Designing a nanobody against an FAD-binding domain protein

The starting design is a 125-residue nanobody directed at an FAD-binding FR-type domain-containing protein from an Actinomycetales bacterium. The structures and effects described here are model-based predictions, and none has been tested experimentally. Residues are numbered sequentially along each chain, not by an antibody scheme.

Target, possibly one domain of the protein: MTVAASLAITARAAGFIARTKVMFARPVVEIGGIVHEFNWLTTHRFVMRPGPQRITVYFKRKESTGAHATTTIDVLPGETVHLVATLEGKGRFSLKMRRDRMDPRTADRAV

Starting nanobody: QVQLQESGGGLVQAGGSLRLSCAASGRTFSKYDVGWFRQAPGKEREFVAAIDDDGDSTKYVDSVKGRFTISRDNSKNTVYLEMNSLKPEDTAVYYCGADKDDGGYEPIEGDFSYWGQGTQVTVSS

Predicted complex (target, then binder):
């Protein structure tokens, strides 16, 4: 039995410049080549293959994209990795990863 | 580059109306999303309204919905904010800002966030 891994991601734009830049845009995450549009400020969970996966976060407005940031995460079978993607100013997304404390069921990272 | 100039501010009684204009010089304004923002004394600048580059989408802060209308005339490189039913809490310096819709987060010459100098709106009770 192959147990899938998951990414729980929240995207936010912090500060005046970033919020104005993305007001007509949507966040996007690419997980191992698969593209997912989602929403700002809510946590979204995406299924992914266990093991090392390339994650790219950017925003999309009409035909345009921006603020690409890429990282590689190595996710165990059945694990959820939490990622917060923050856009500040005109730069790229900063990606902050948190793992629950080896908690298969009761990770106290729901907040 | 684009340079922005706000106009149309002034003193008005509560319940009154003003129309602000944001005129652009330089590059064609039709490639820019435009927003109106305001800053009251001692407060952070806050979003008021925005319109996308071709005028198809608009956004408003909840406190102005139904009272303010943003529009644009790309032939005149101008964006307007019609403000009706004005309240004393609308008192602020109003700024227009523009950002290019081309996805250029690999910046080209020039900055994608352009701001005017602001126009004062004062609503007396």
């Amino acid at each position: 039995m192959t147990v899938a891994a998951s990414l729980a991601i929240t995207a936010r734009a912090a500060g005046f410049i970033a919020r104005t830049k993305v007001m007509f845009a949507r966040p996007v995450v690419e997980i191992g080549g698969i593209v997912h549009e989602f929403n700002w400020l809510t946590t979204h969970r995406f299924v992914m293959r266990p093991g090392p996966q390339r994650i790219t976060v950017y925003f999309k407005r009409k035909e345009s994209t921006g603020a690409h940031a890429t990282t590689t995460i190595d996710v165990l079978p059945g694990e959820t990795v939490h990622l917060v993607a923050t856009l500040e100013g005109k730069g790229r997304f900063s990606l902050k990863m948190r793992r629950d404390r080896m908690d298969p069921r009761t990770a106290d990272r729901a907040v | 580059q684009v340079q922005l100039q706000e106009s149309g501010g002034g003193l008005v009684q509560a319940g009154g109306s003003l129309r602000l204009s944001c005129a652009a010089s330089g590059r064609t304004f039709s490639k820019y999303d435009v927003g109106w923002f305001r800053q009251a004394p001692g407060k952070e600048r806050e979003f008021v309204a925005a319109i996308d580059d071709d005028g198809d989408s608009t956004k408003y802060v909840d406190s102005v919905k139904g009272r303010f209308t943003i529009s644009r005339d790309n032939s005149k490189n101008t964006v307007y904010l019609e403000m009706n039913s004005l309240k004393p809490e609308d008192t602020a310096v109003y700024y227009c800002g523009a950002d290019k819709d081309d996805g250029g987060y690999e910046p080209i010459e020039g900055d994608f966030s352009y701001w005017g100098q602001g126009t004062q709106v004062t609503v007396s009770s």

The nanobody's framework residues F37, R45, F47 and W115 cover a helical patch of the target formed by F16, T20 and M23. Its CDR1 and CDR2 loops surround target F24 and offer aspartates to target R61 and K62, while CDR3 meets target K21, F59 and R61. Each step mutates the nanobody and is compared with the working design, the best so far.

1. D33P/D52G/D54E alters three aspartates: D33 pairs with target R61, D52 and D54 pair with target K62, and D33 and D52 also flank target F24. With these mutations, predicted affinity falls. The variant cannot be placed reliably, perhaps because two carboxylates facing a positive patch are gone.

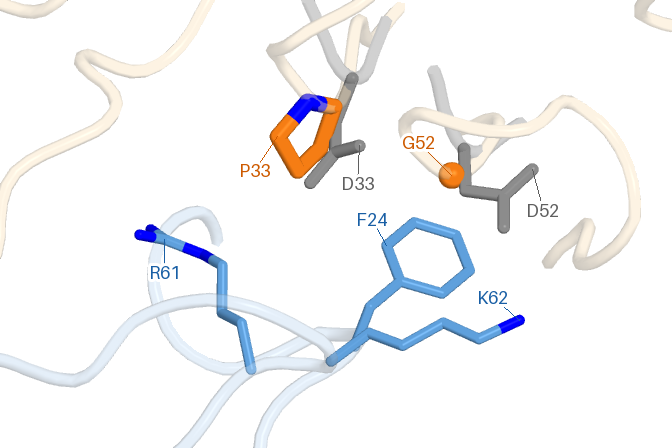
D33P and D52G near target F24, R61 and K62, with old side chains gray, new ones orange and target residues blue. Here and below, any dashes link polar atoms that lie close in one sampled model; the description keeps to bonds found in a majority of the models.

2. Y105V/E106L/S113T removes a CDR3 tyrosine that hydrogen-bonds to target K21 and lies against target F59. The other two residues only graze target R92 and I17. The net prediction is that binding is unaffected. V105 forms a backbone hydrogen bond with target T65, possibly offsetting the lost contacts. The working design stays.

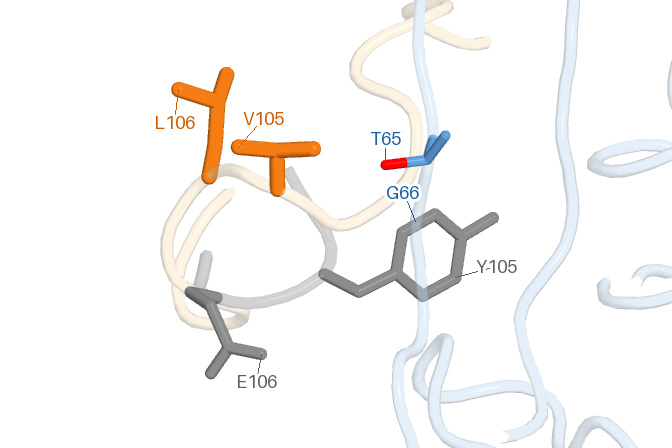
Y105V and E106L, superposed near target T65 and G66.

3. G104V/F112W enlarges two CDR3 residues: G104 has no steady contact, and F112 rests on target K21. Calculations indicate that the pair favors complex formation, and it is carried forward. W112 lies against target T20 and hydrogen-bonds to it, plausibly using the indole NH that phenylalanine lacks, while V104 brushes target F59. The nanobody shifts, gaining contacts from F47 to target T20 and from D111 to target K21. Its R45 and W115 leave target F16, and its D52 loses the bridge to target K62.

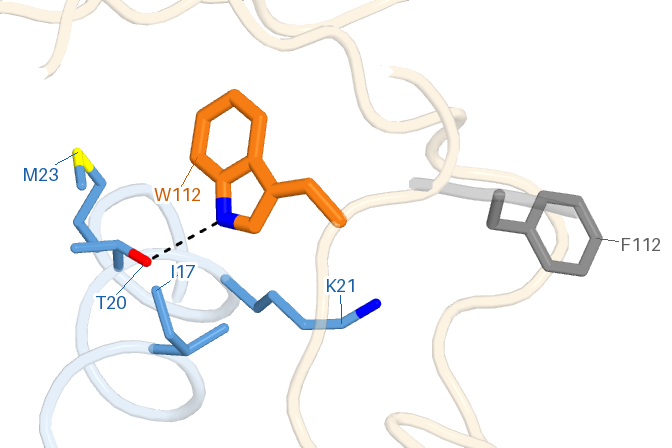
F112W, superposed near target I17, T20, K21 and M23.

4. D33P/D99Y/D111E/W112N changes the residues that bridge to target R61 (D33), hold target K21 (D99 and D111) and meet target T20 (W112). Predicted binding is impaired. No dependable arrangement emerges, and the loss of two salt bridges and a large ring could each contribute.

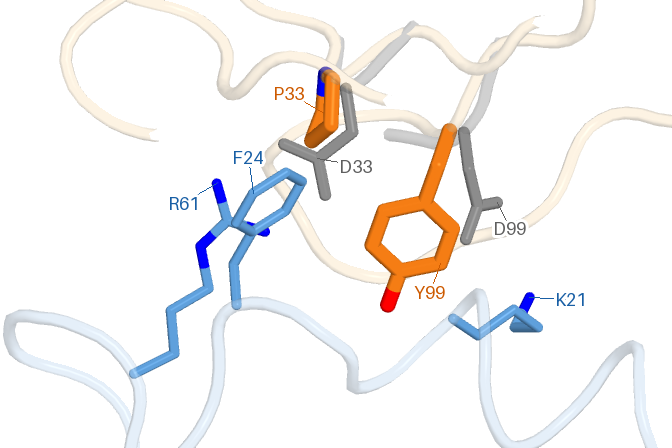
D99Y and D33P, laid onto the earlier pose beside target K21, F24 and R61.

5. D33E/A50V/D52S/D101N affects D33, A50 and D52, all against target F24, and D101, which like D33 bridges to target R61. The predicted verdict is strongly destabilizing for binding. The complex is too uncertain to read, but less negative charge and more bulk around target F24 are possible causes.

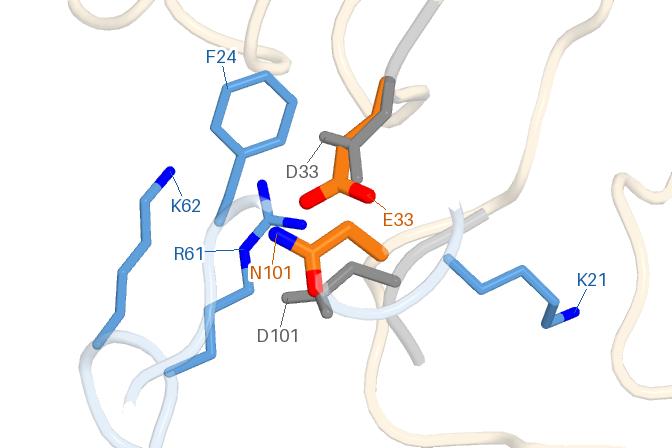
D101N and D33E, laid onto the earlier pose beside target K21, F24, R61 and K62.

6. I51L/D52Y changes neighboring CDR2 residues: I51 skims target F24, and D52 sits against it. Set against the working design, the variant is predicted to be a much weaker binder. It finds no convincing fit, and a tyrosine may suit this site less well than a compact acid.

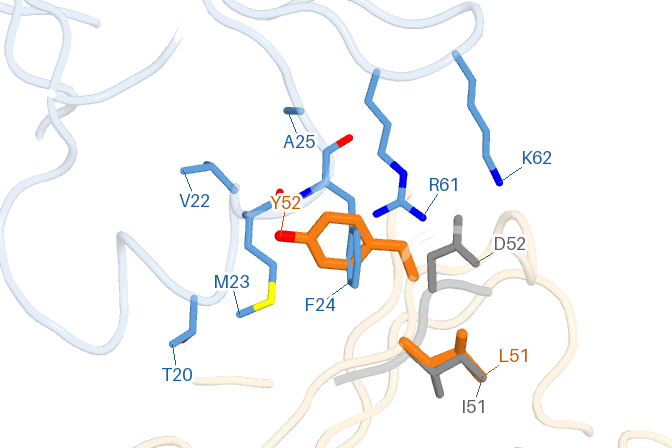
D52Y and I51L, laid onto the earlier pose beside target F24, R61, K62 and their neighbors.

7. G103L/P107L/E109S remodels CDR3, where G103 has no lasting contact, P107 lies against target K21 and G91, and E109 grazes target G89. Predicted affinity rises, and all three mutations are kept. L103 brushes target T65 and G66, L107 rests on target R92, and S109 hydrogen-bonds to target K21. Added nonpolar surface and the new bond may both help.

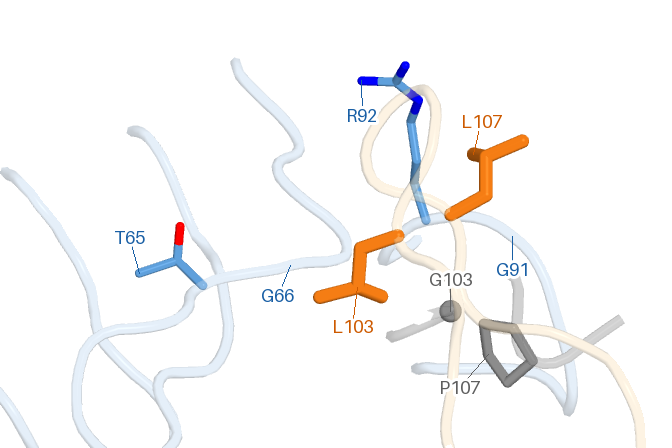
P107L and G103L, superposed near target T65, G66, G91 and R92.

8. D54S/Y105F/L107V/I108T involves the D54 bridge to target K62, the L107 contact with target R92, and I108, which nestles among target K21, L87, K90 and G91. Y105 by now has no steady partner. The prediction is poorer binding. The bridge disappears, V107 makes only glancing contacts, and T108 keeps just target K90 and G91. Lost charge pairing and reduced packing are both plausible causes.

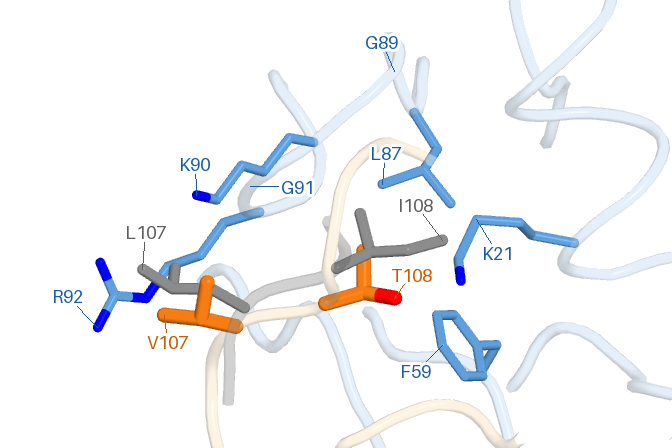
I108T and L107V near target K21, F59, L87 and G89 through R92.

9. D52Q/D54I/D99E replaces D52, again bridged to target K62, along with D54, which shares that lysine, and D99, which pairs with target K21. The calculations disfavor complex formation. E99 keeps its bridge and Q52 still meets target F24, but both bridges to target K62 vanish, the likeliest explanation.

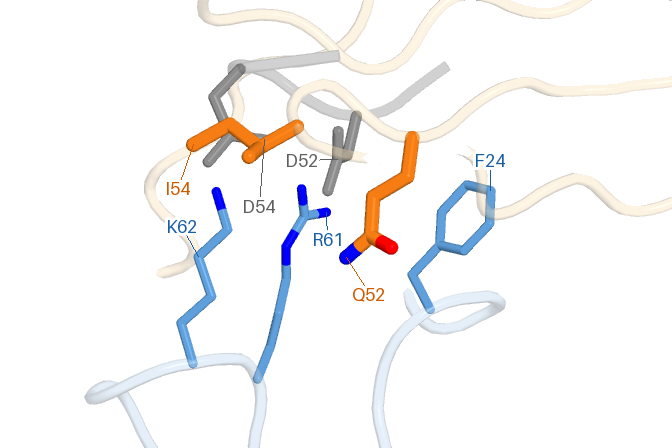
D52Q and D54I near target F24, R61 and K62.

10. D53S/S57D/E106S/I108L spans two loops. D53 bridges to target R61 and K62, S57 touches target F24, E106 now hydrogen-bonds to target A67 and H68, and I108 lies among target K21, L87, K90 and G91. Predicted binding is improved, and this becomes the working design. S53 and L108 retain little contact and D57 stays against target F24, but S106 hydrogen-bonds to target K21, L103 settles on target K21 and V22, and V104 on target F59. A better-seated CDR3 may outweigh the lost contacts.

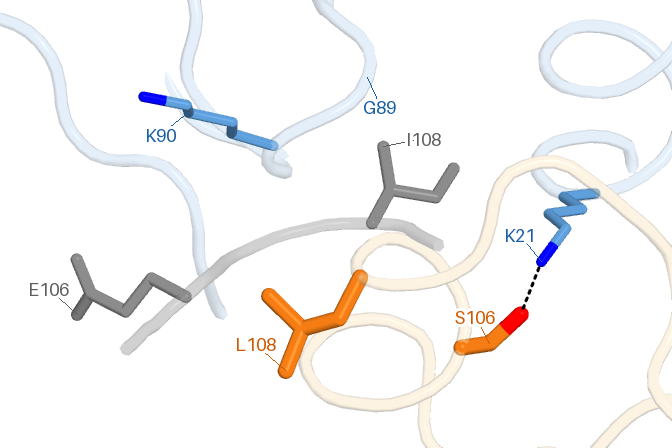
I108L and E106S, superposed near target K21, G89 and K90.

11. I51M/D99G changes I51, at the edge of target F24, and D99, the salt-bridge partner of target K21. The verdict is a large predicted loss of binding. M51 behaves much like isoleucine, but G99 makes no steady contact, and L103, V104 and S106 each lose an interaction. The bridge may help organize the whole loop.

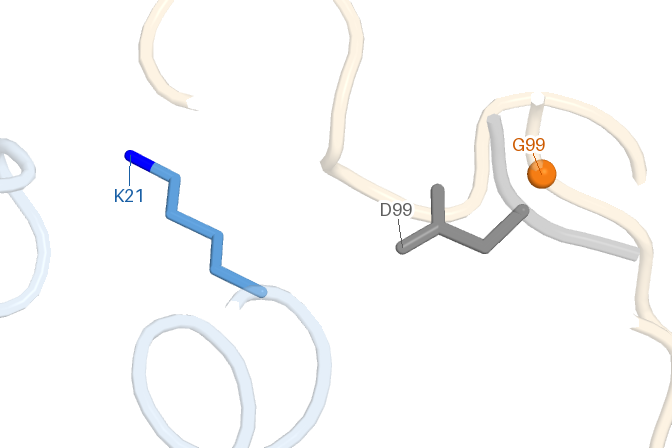
D99G beside target K21.

12. D52H/L108R/D111L replaces D52, which meets target F24 and K62, L108, which grazes target K90, and D111, which has a backbone hydrogen bond to target K21. The variant is expected to bind far more weakly. Its placement is uncertain, though removing two acids and adding an arginine plausibly works against so basic a surface.

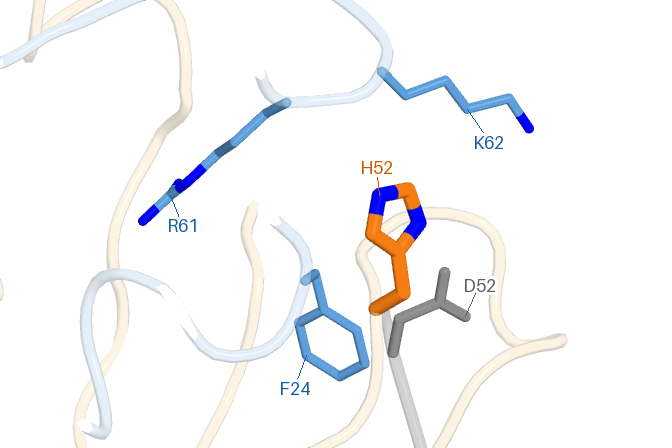
D52H near target F24, R61 and K62.

13. D33F/V104S exchanges the aspartate beside target F24 and R61 and the valine against target F59. Modelled affinity falls. F33 touches both of the old partners but cannot form a salt bridge, and S104 loses hold of target F59. Nanobody D52 and D101 take up bridges to target R61, apparently without compensating, and S106 loses a bond to target K21.

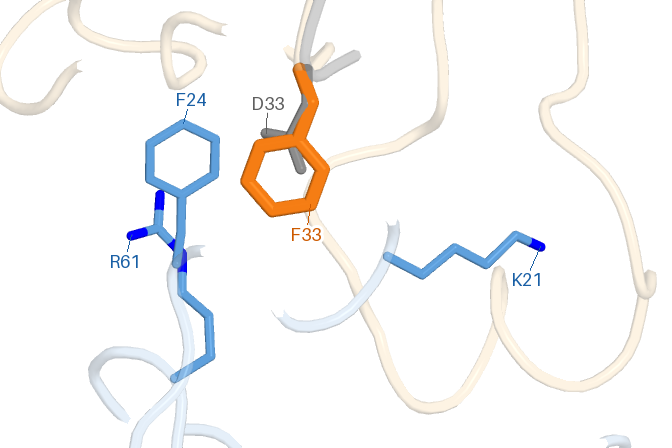
D33F near target K21, F24 and R61.

14. D57G/L107P/L108S/S109E alters D57, against target F24, and three consecutive CDR3 residues. L107 now fits among target K21, F59, L87 and G91, L108 skims target K90, and S109 bonds to target K21. Much poorer binding is predicted. G57 and P107 keep only faint contacts, and L103 and V104 lose packing. New contacts from S108 and E109 to target L87 through G89 seem a poor exchange for that nonpolar cluster.

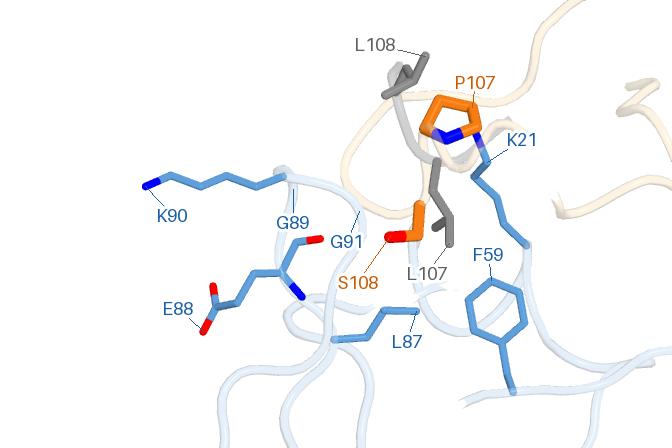
L107P and L108S near target K21, F59 and L87 through G91.

15. S53P/D54S/S106R/S109T changes S53, just touching target R61, D54, paired with target K62, and the two serines bonded to target K21. Calculations indicate that complex formation is disfavored. P53 changes little, S54 and R106 have no stable partners, and T109 only brushes target K21. L103 and V104 also slip, suggesting that the serines help position the loop.

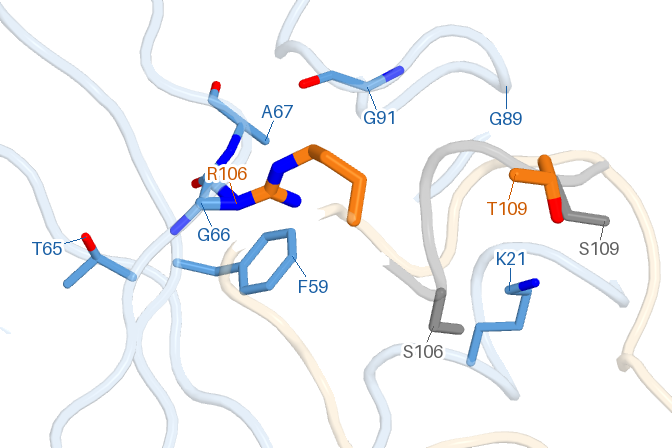
S106R and S109T, superposed near target K21, F59, T65 through A67, G89 and G91.

16. L103F/S106E/S109E replaces the same two serines at target K21, along with the leucine lying across target K21, V22 and F59. Binding is predicted to be impaired. F103 trades target V22 for R61, and E109 keeps its backbone bond and gains a bridge to target K90. However, E106 finds no partner, and V104 and L107 leave target F59. Fit here appears to matter more than extra negative charge.

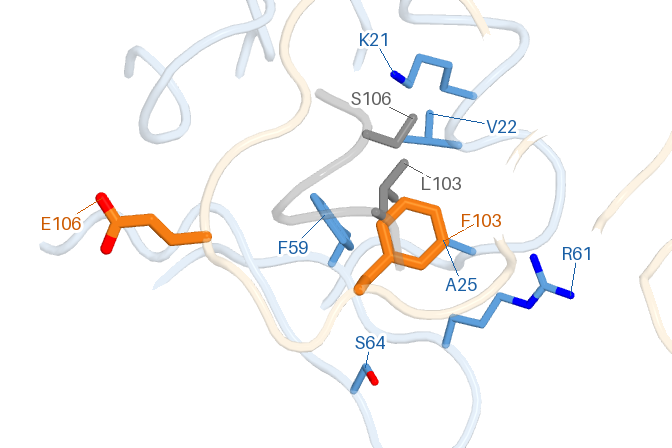
L103F and S106E near target K21, V22, A25, F59, R61 and S64.

17. S53E/D101I/L107S changes two residues now only lightly touching target R61, and the leucine set among target K21, F59, L87 and G91. The predicted effect on binding is strongly destabilizing. E53 bridges to target R61 and K62, I101 reaches target F59, and S107 makes a backbone bond to target K21. Yet the leucine's packing is gone, D99 loses its bridge, and L103 leaves target K21 and V22, losses that probably outweigh the gains.

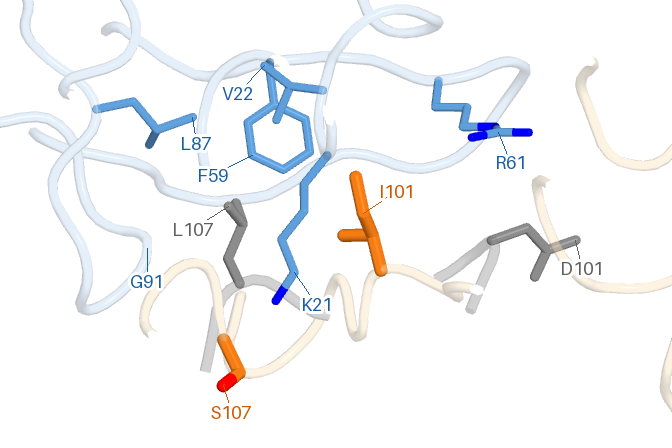
L107S and D101I near target K21, V22, F59, R61, L87 and G91.

18. D33Q/D57W/L107H/D111V replaces D33 and D57 beside target F24, and L107 and D111 beside target K21. The variant is predicted to be a far weaker binder than the working design. It has no reliable docking position, so the cause is unclear, although it gives up three acids and a well-fitted leucine.

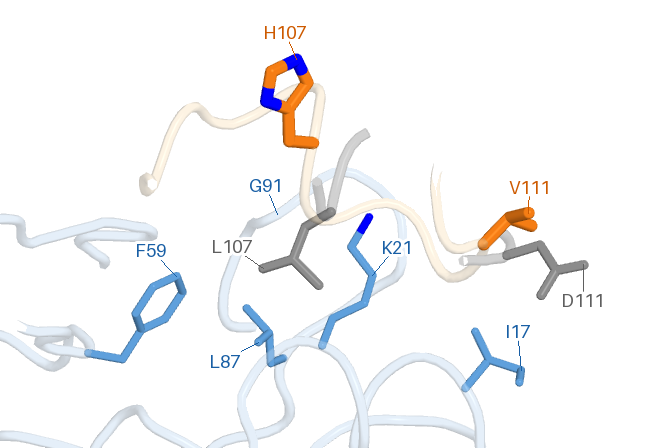
L107H and D111V, laid onto the earlier pose beside target I17, K21, F59, L87 and G91.

The best design is that of step 10, combining G104V/F112W, G103L/P107L/E109S and D53S/S57D/E106S/I108L. It is predicted to bind far better than the start, with moderate confidence in the modelled interface.

Final nanobody: QVQLQESGGGLVQAGGSLRLSCAASGRTFSKYDVGWFRQAPGKEREFVAAIDSDGDDTKYVDSVKGRFTISRDNSKNTVYLEMNSLKPEDTAVYYCGADKDDLVYSLLSGDWSYWGQGTQVTVSS

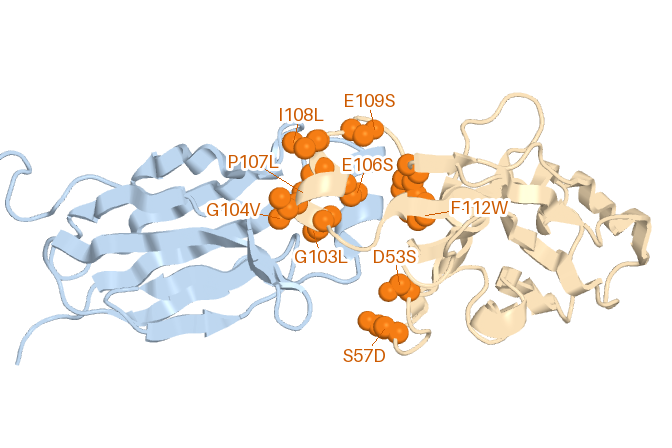
The final complex, with the target pale blue, the nanobody pale orange and side chains that differ from the start as orange spheres.

Because mutations always came in groups, the role of any single residue is an inference. The predictions favor a binder that surrounds target K21, with an acid at nanobody position 99, serines at 106 and 109, and a backbone hydrogen bond involving D111. They favor aliphatic side chains at 103, 104 and 107 around target F59, and tryptophan at 112 against target T20. Nanobody F37 and F47 cover the rest of the helical patch, while A50, D57 and K59 help enclose target F24.

At target R61 and K62, the predictions favor aspartates at nanobody positions 33, 52 and 54, since every variant replacing one fares worse. The bridges from position 53 appear dispensable. The changes to avoid are removing the three favored aspartates or D99, crowding target F24 with large rings, shrinking L107, and adding charged residues that unseat CDR3 from target K21 and F59.